# Substitutions in a nanobody directed at a CdiI immunity protein

The site considered here asks a binder to cover exposed nonpolar side chains while accommodating the acidic and basic groups around them. It is a largely helical surface on a CdiI immunity protein domain-containing protein from Ancalomicrobiaceae, and the binder is a 122-residue nanobody. All structures and effects on binding come from computational prediction, not measurement.

Target sequence: MKIPPYFQRASEGFYQGALEYGGHTVEDCVGFGVGSVPQSQCPTLLEWLDFLIASPPEVVAEAWSSLRCEYDWEDPEFIRDILRQMRELCAHRVATGGGGMPG

Starting nanobody: QVQLVESGGGVVQAGGSLRLSCAASGSISSSDVMAWYRQAPGNVRRLVAAISGSGRLTNYEDSVRGRFTISRDNAENTVSLQMNSLKPEDTAIYYCNVNRVPPGSGPVVSSWGQGTQVTVSS

The two are predicted to dock like this:
Amino acid sequence: MKIPPYFQRASEGFYQGALEYGGHTVEDCVGFGVGSVPQSQCPTLLEWLDFLIASPPEVVAEAWSSLRCEYDWEDPEFIRDILRQMRELCAHRVATGGGGMPG
Amino acid sequence: QVQLVESGGGVVQAGGSLRLSCAASGSISSSDVMAWYRQAPGNVRRLVAAISGSGRLTNYEDSVRGRFTISRDNAENTVSLQMNSLKPEDTAIYYCNVNRVPPGSGPVVSSWGQGTQVTVSS
Repeated sequence: MKIPPYFQRASEGFYQGALEYGGHTVEDCVGFGVGSVPQSQCPTLLEWLDFLIASPPEVVAEAWSSLRCEYDWEDPEFIRDILRQMRELCAHRVATGGGGMPG
Repeated sequence: QVQLVESGGGVVQAGGSLRLSCAASGSISSSDVMAWYRQAPGNVRRLVAAISGSGRLTNYEDSVRGRFTISRDNAENTVSLQMNSLKPEDTAIYYCNVNRVPPGSGPVVSSWGQGTQVTVSS
């Protein structure tokens, strides 16, 4: 599957060793990746995430497997949970123009 | 509840074209993903194509990419599959599908049509 550059960038918060050796949670990695996406691309990333979250499990799995990501998860429902966390932060950035964390 | 009715199936020679249509009754929002699946004799049902609620984003199985086109008309509550350059291996029952995400973190809710037969002869 063709991966948009802003989705690839959002996934890069999950760098090699981040969870095992970096002491980071999944939430931290989502924050690193989505937080690095240019603000102007956040509405487009949100549309992409909304598409994947509502997609058949085959599409969810294919999208994740198409990333250059060290965490090659295969379970569509686990991946969907990651995408929902990305979506939540991305939607917050769209709503606030990149301001503070949701309360 | 959403009800889905497929049409446009039939018998066609290899190299030919067909257009499948799926009419939805009930509420379909612009956030719902619609899809086509197919099931060949003796095989499991497999995804063919999916389309976002806006129609802007699509996904295709590799074996149909470049030959099939999924499209959506939200004013008519329909999804269509234009099938060109048909091959005998495209012979299957084709099913329309809609996936709905409830507000919050609830599970995706799927609805299915009854299917329409496509037969591609040599």

Numbering is sequential along each chain and follows no antibody scheme. Each mutant is built from and compared with the reference, the best design so far, which is initially the starting nanobody.

## S54K and V101F

If S54K and V101F are tested together, the mutant should come out far behind the reference. Ser54 in CDR2 originally hydrogen-bonds to target Glu47, and Val101 in CDR3 rests against target Ile53 and Ala54. The mutant cannot be placed reliably on the target. Either larger side chain might crowd the interface, but their effects cannot be separated.

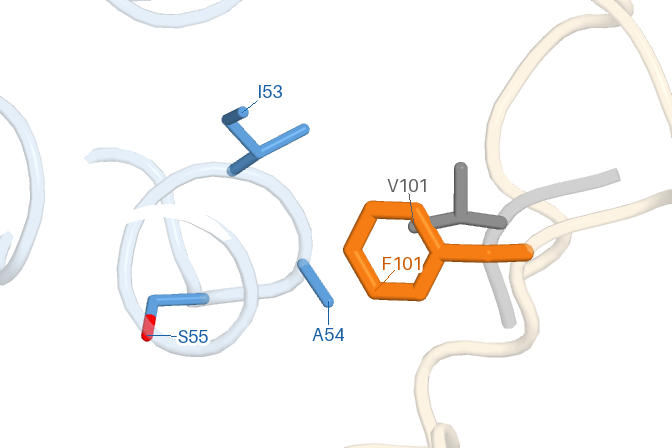
V101F overlaid on the reference pose near target Ile53, Ala54 and Ser55, with the old side chain gray, the new one orange and target residues blue. Each close-up shows one of several predicted models, with close polar atoms joined by dashes; the text counts only contacts that most of the models share.

## S52I

Relative to the reference, S52I is predicted to weaken the interaction. Ser52 in CDR2 lies against target Phe51, and isoleucine additionally reaches target Asp50. Binder Ser31 also meets Asp50, and binder Asn99 gains a hydrogen bond to the target Ala54 backbone. These added contacts do not explain the loss, although a β-branched side chain may fit awkwardly here.

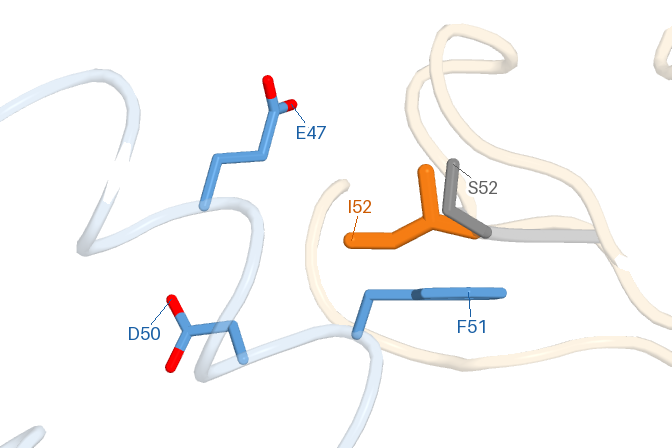
S52I with target Glu47, Asp50 and Phe51.

## N59G

N59G is expected to leave the nanobody a much weaker binder. Asn59 in CDR2 contacts target Met1 and Val59 and hydrogen-bonds to target Glu62, whereas glycine only grazes target Met1 and Phe51. A new salt bridge from binder Arg65 to Glu62 apparently cannot replace the packing and hydrogen bonding of the amide side chain.

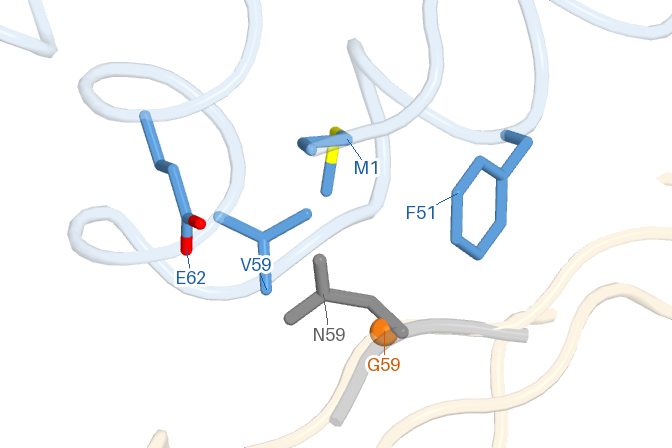
N59G with target Met1, Phe51, Val59 and Glu62.

## S105Y

If tested, S105Y should come out about level with the reference, and it is not retained. Ser105 in CDR3 makes marginal contact with target Arg84, while tyrosine lies against target Glu88. The hydrogen bond from binder Asn99 to target Ala54 appears again, but the new contacts seem to bring little net benefit.

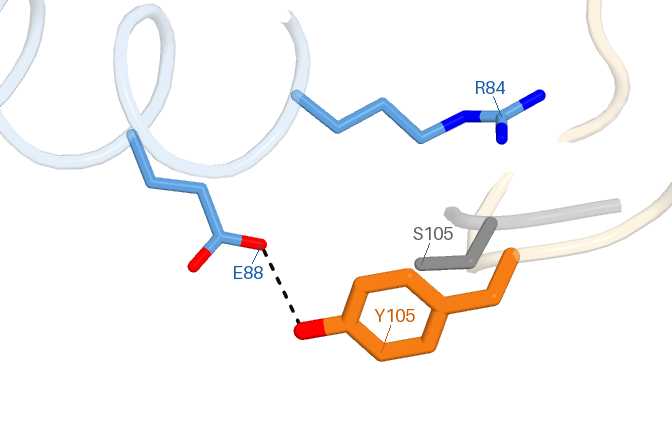
S105Y with target Arg84 and Glu88.

## N59R

Compared with the reference, N59R makes the modelled interaction weaker. Arginine keeps the contact with target Met1 and replaces the hydrogen bond to target Glu62 with a salt bridge, but loses target Val59. The compact fit of asparagine may matter more here than charge pairing.

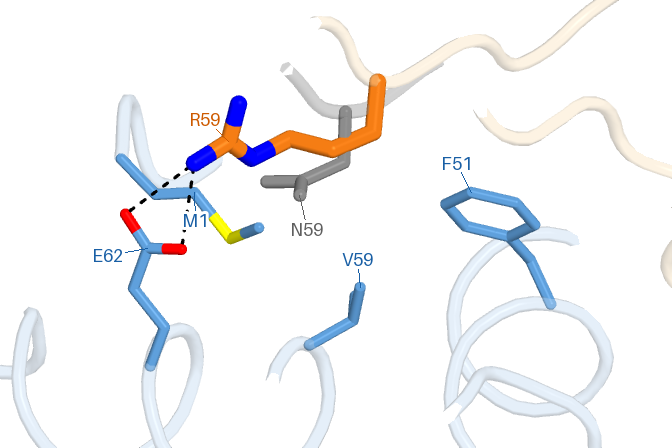
N59R with target Met1, Phe51, Val59 and Glu62.

## N97S

N97S leaves the nanobody a stronger predicted binder, and this mutant becomes the reference. Asn97 in CDR3 only brushes target Pro56, and serine has no persistent target contact. Binder Asn99 gains its hydrogen bond to the target Ala54 backbone, but that bond also accompanies S52I and S105Y, so it is an insufficient explanation. The smaller residue may instead help the loop settle.

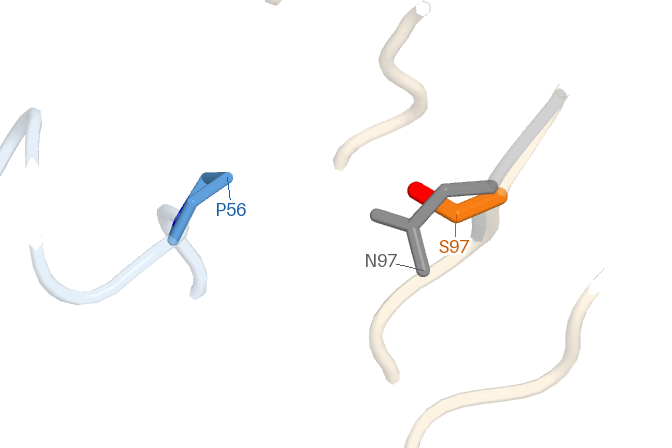
N97S with target Pro56.

## V108Y

In a test, V108Y should fall far behind the reference. Val108 in CDR3 sits against target Arg80, whose long side chain offers nonpolar surface as well as charge. Tyrosine contacts target Ala54 instead, suggesting that the ring is too large for the space valine occupies.

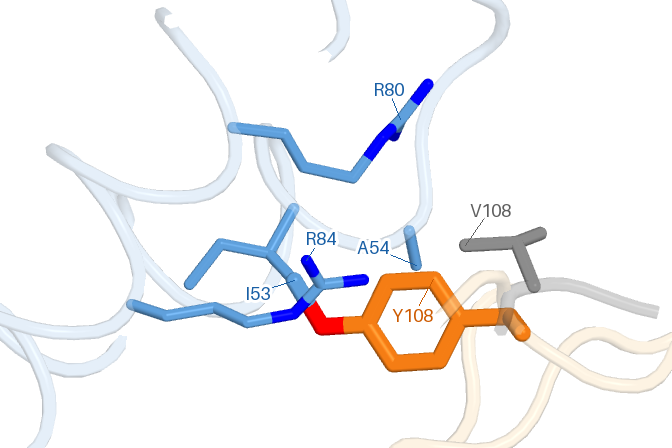
V108Y with target Ile53, Ala54, Arg80 and Arg84.

## L57F

Relative to the reference, L57F strengthens the computed interaction, and it is carried forward with N97S. Both leucine and phenylalanine at this CDR2 position contact target Glu47, Trp48 and Phe51, and binder Arg56 gains packing against Glu47. Since position 57 keeps the same partners, the gain plausibly reflects a better fit of the flat ring against the two aromatic residues.

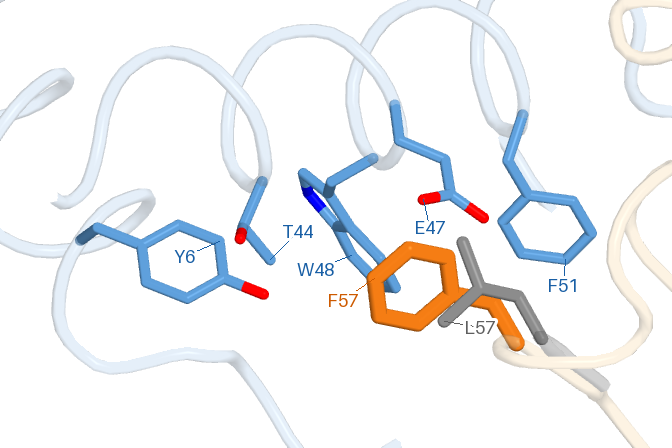
L57F with target Tyr6, Thr44, Glu47, Trp48 and Phe51.

## F57M

F57M is predicted to leave the nanobody a weaker binder. Methionine still reaches target Glu47, Trp48 and Phe51, so no lost partner accounts for the result. A flexible chain probably matches this aromatic patch less well than a rigid ring.

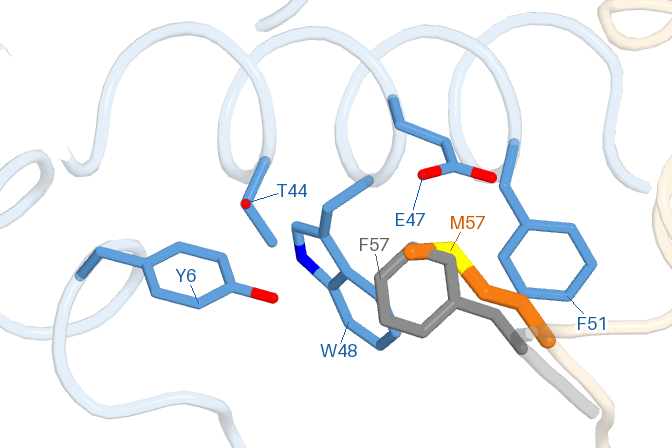
F57M with target Glu47, Trp48 and Phe51.

## V108I

If V108I is tested, it should finish roughly level with the reference, so valine stays. Isoleucine trades steady packing against target Arg80 for glancing contacts with target Ile53, Ala54, Arg80 and Arg84, while binder Ser31 meets target Asp50. The position appears to tolerate one extra carbon, though not the bulk of tyrosine.

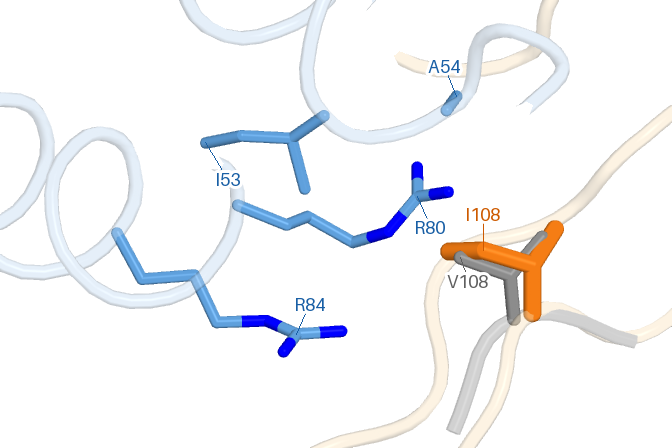
V108I with target Ile53, Ala54, Arg80 and Arg84.

## S52L

Against the reference, S52L makes the predicted interaction neither stronger nor weaker, and it is not kept. Leucine retains target Phe51 and adds target Glu47 and Asp50, the latter also contacted by binder Ser31. The cost of covering acidic groups with hydrocarbon may offset the extra packing. Leucine may fit more easily than isoleucine, but the two are assessed in different backgrounds.

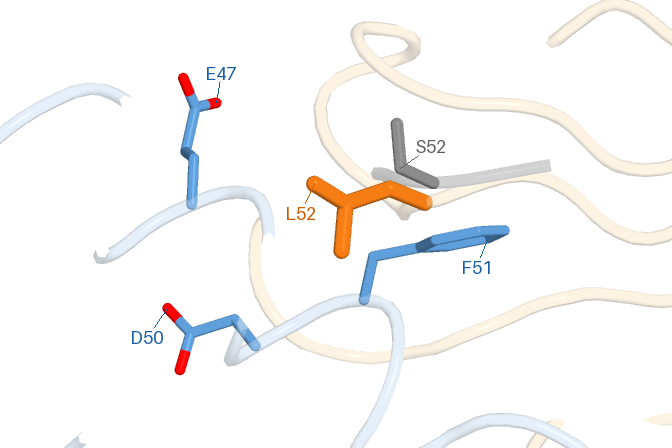
S52L with target Glu47, Asp50 and Phe51.

## F57P

F57P is expected to yield a far weaker binder. The ring that contacts target Glu47, Trp48 and Phe51 is removed, and no dependable binding geometry emerges. Proline also restricts the backbone and lacks an amide hydrogen, so it may distort CDR2.

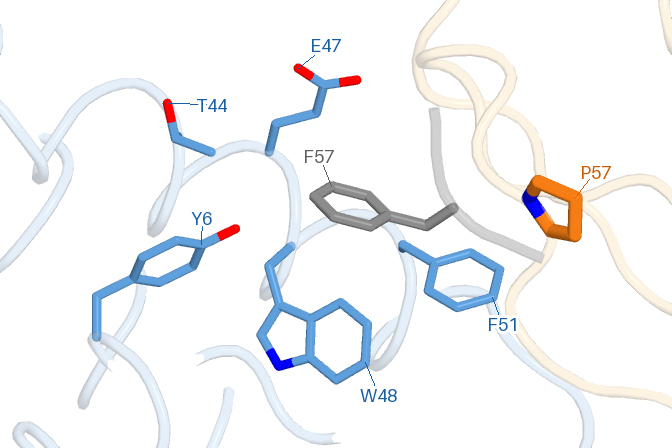
F57P overlaid on the reference pose near target Glu47, Trp48 and Phe51.

## R56Y

If tested, R56Y should come out behind the reference. Arg56 in CDR2 hydrogen-bonds to target Thr44 and lies along target Glu47, forming a salt bridge. Tyrosine contacts only Thr44. Binder Ser52 now bonds to Glu47 and binder Ala50 meets target Phe51, but binder Asn59 and Val108 lose their packing against target Val59 and Arg80, respectively. Both the missing charge and this wider rearrangement may contribute.

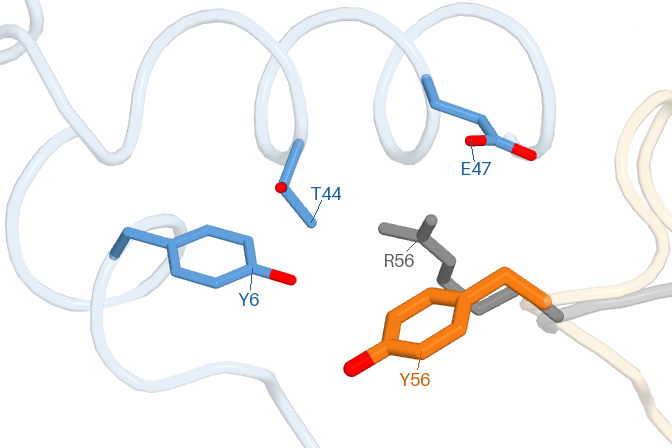
R56Y with target Tyr6, Thr44 and Glu47.

## R56K and F57L

Relative to the reference, R56K with F57L weakens the modelled interaction. Lysine scarcely reaches target Glu47, losing arginine's salt bridge and its hydrogen bond to target Thr44. Leucine keeps target Glu47, Trp48 and Phe51 but reverses an earlier favorable substitution. That reversal probably contributes, although this mutant does not separate the two effects.

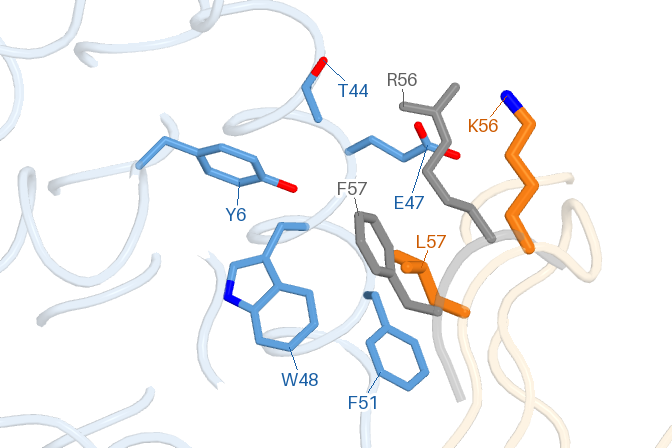
R56K and F57L with target Thr44, Glu47, Trp48 and Phe51.

## F57A

F57A leaves the nanobody a much weaker predicted binder. Alanine still touches target Trp48 and Phe51 but loses target Glu47, while binder Ser31 gains contact with target Asp50. A methyl group presumably covers too little of the patch that phenylalanine fills.

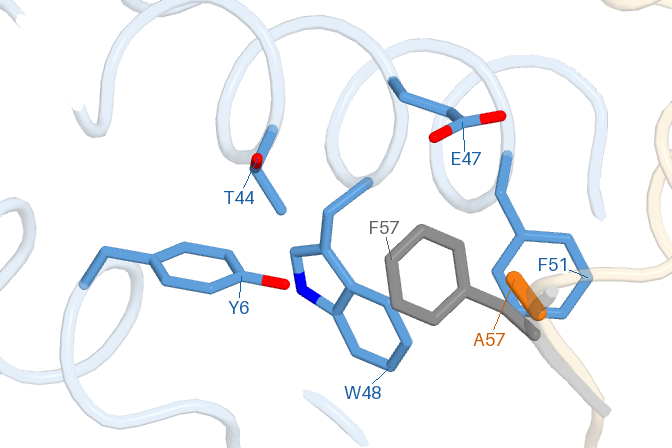
F57A with target Glu47, Trp48 and Phe51.

## S52R and R56M

Tested together, S52R and R56M should trail the reference by a wide margin. In the reference, binder Ser52 abuts target Phe51, and binder Arg56 engages target Thr44 and Glu47. The mutant's placement is too uncertain to assign contacts. Crowding at position 52, loss of charge at position 56, or both could be responsible.

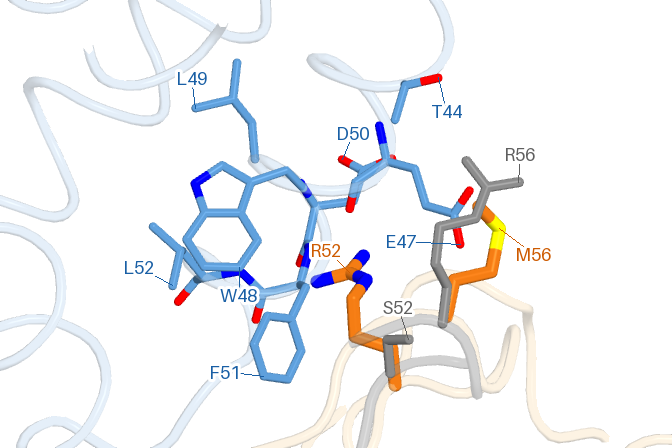
S52R and R56M overlaid on the reference pose near target Thr44, Glu47, Asp50 and Phe51.

## R56K and P107G

Compared with the reference, R56K with P107G is predicted to strengthen the interaction, and both are retained. Lysine here preserves the salt bridge to target Glu47, though not arginine's packing or its hydrogen bond to target Thr44. Binder Ser54 also loses its hydrogen bond to Glu47. In CDR3, Pro107 has no persistent target contact, and glycine only skims target Arg84. These contacts do not explain the gain. Glycine may let the loop relax, but neither substitution can be credited alone.

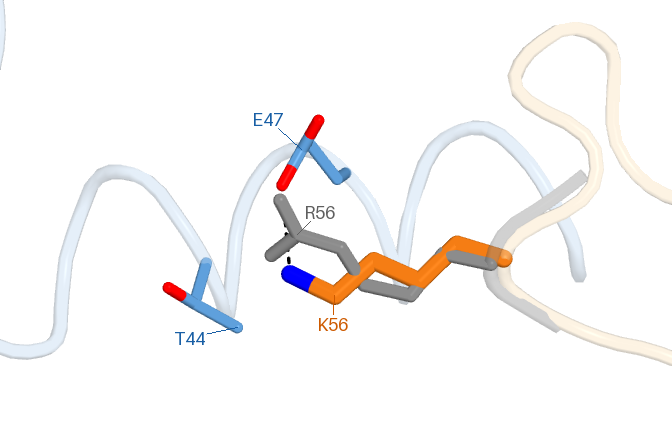
R56K with target Thr44 and Glu47.

## Final design and target preferences

The best design carries R56K, F57 in place of the original leucine (L57F), N97S and P107G, and it is predicted to bind far better than the starting nanobody.

Final sequence: QVQLVESGGGVVQAGGSLRLSCAASGSISSSDVMAWYRQAPGNVRRLVAAISGSGKFTNYEDSVRGRFTISRDNAENTVSLQMNSLKPEDTAIYYCSVNRVPPGSGGVVSSWGQGTQVTVSS

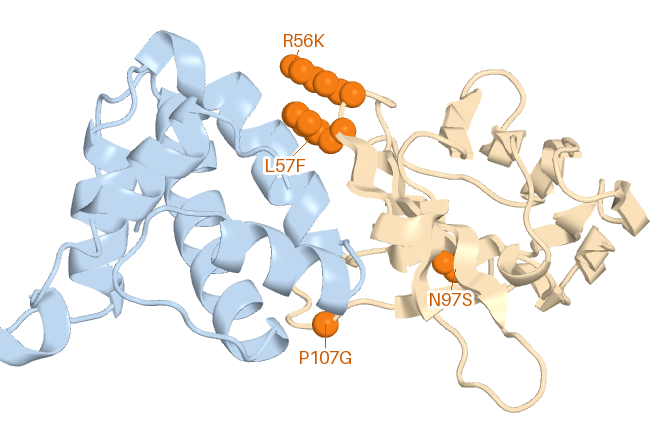
The final complex, with the target pale blue, the binder pale orange and side chains that differ from the start as orange spheres.

The final interface is modelled with confidence. Binder Val33, Ser52 and Phe57 gather around target Phe51, and framework residues Tyr37 and Leu47 cover target Pro56. In CDR3, Asn99 and Val101 engage target Ala54, and Gly106 makes a backbone hydrogen bond to target Arg84. Binder Lys56 and Arg65 pair with target Glu47 and Glu62, respectively.

The predictions favor phenylalanine at binder position 57, against target Trp48 and Phe51, over aliphatic, flexible or small side chains. They also favor a positive charge at 56 that reaches target Glu47, asparagine at 59 beside target Met1, Val59 and Glu62, and valine or isoleucine at 108 near target Arg80. Serine suffices at 52 and is preferred to asparagine at 97, while glycine at 107 is supported only together with Lys56.

They disfavor proline or alanine at 57, glycine or arginine at 59, tyrosine at 56 or 108, isoleucine at 52, and the pairs S54K with V101F and S52R with R56M. Across this site, side-chain fit appears to be a better guide to predicted binding than added contacts.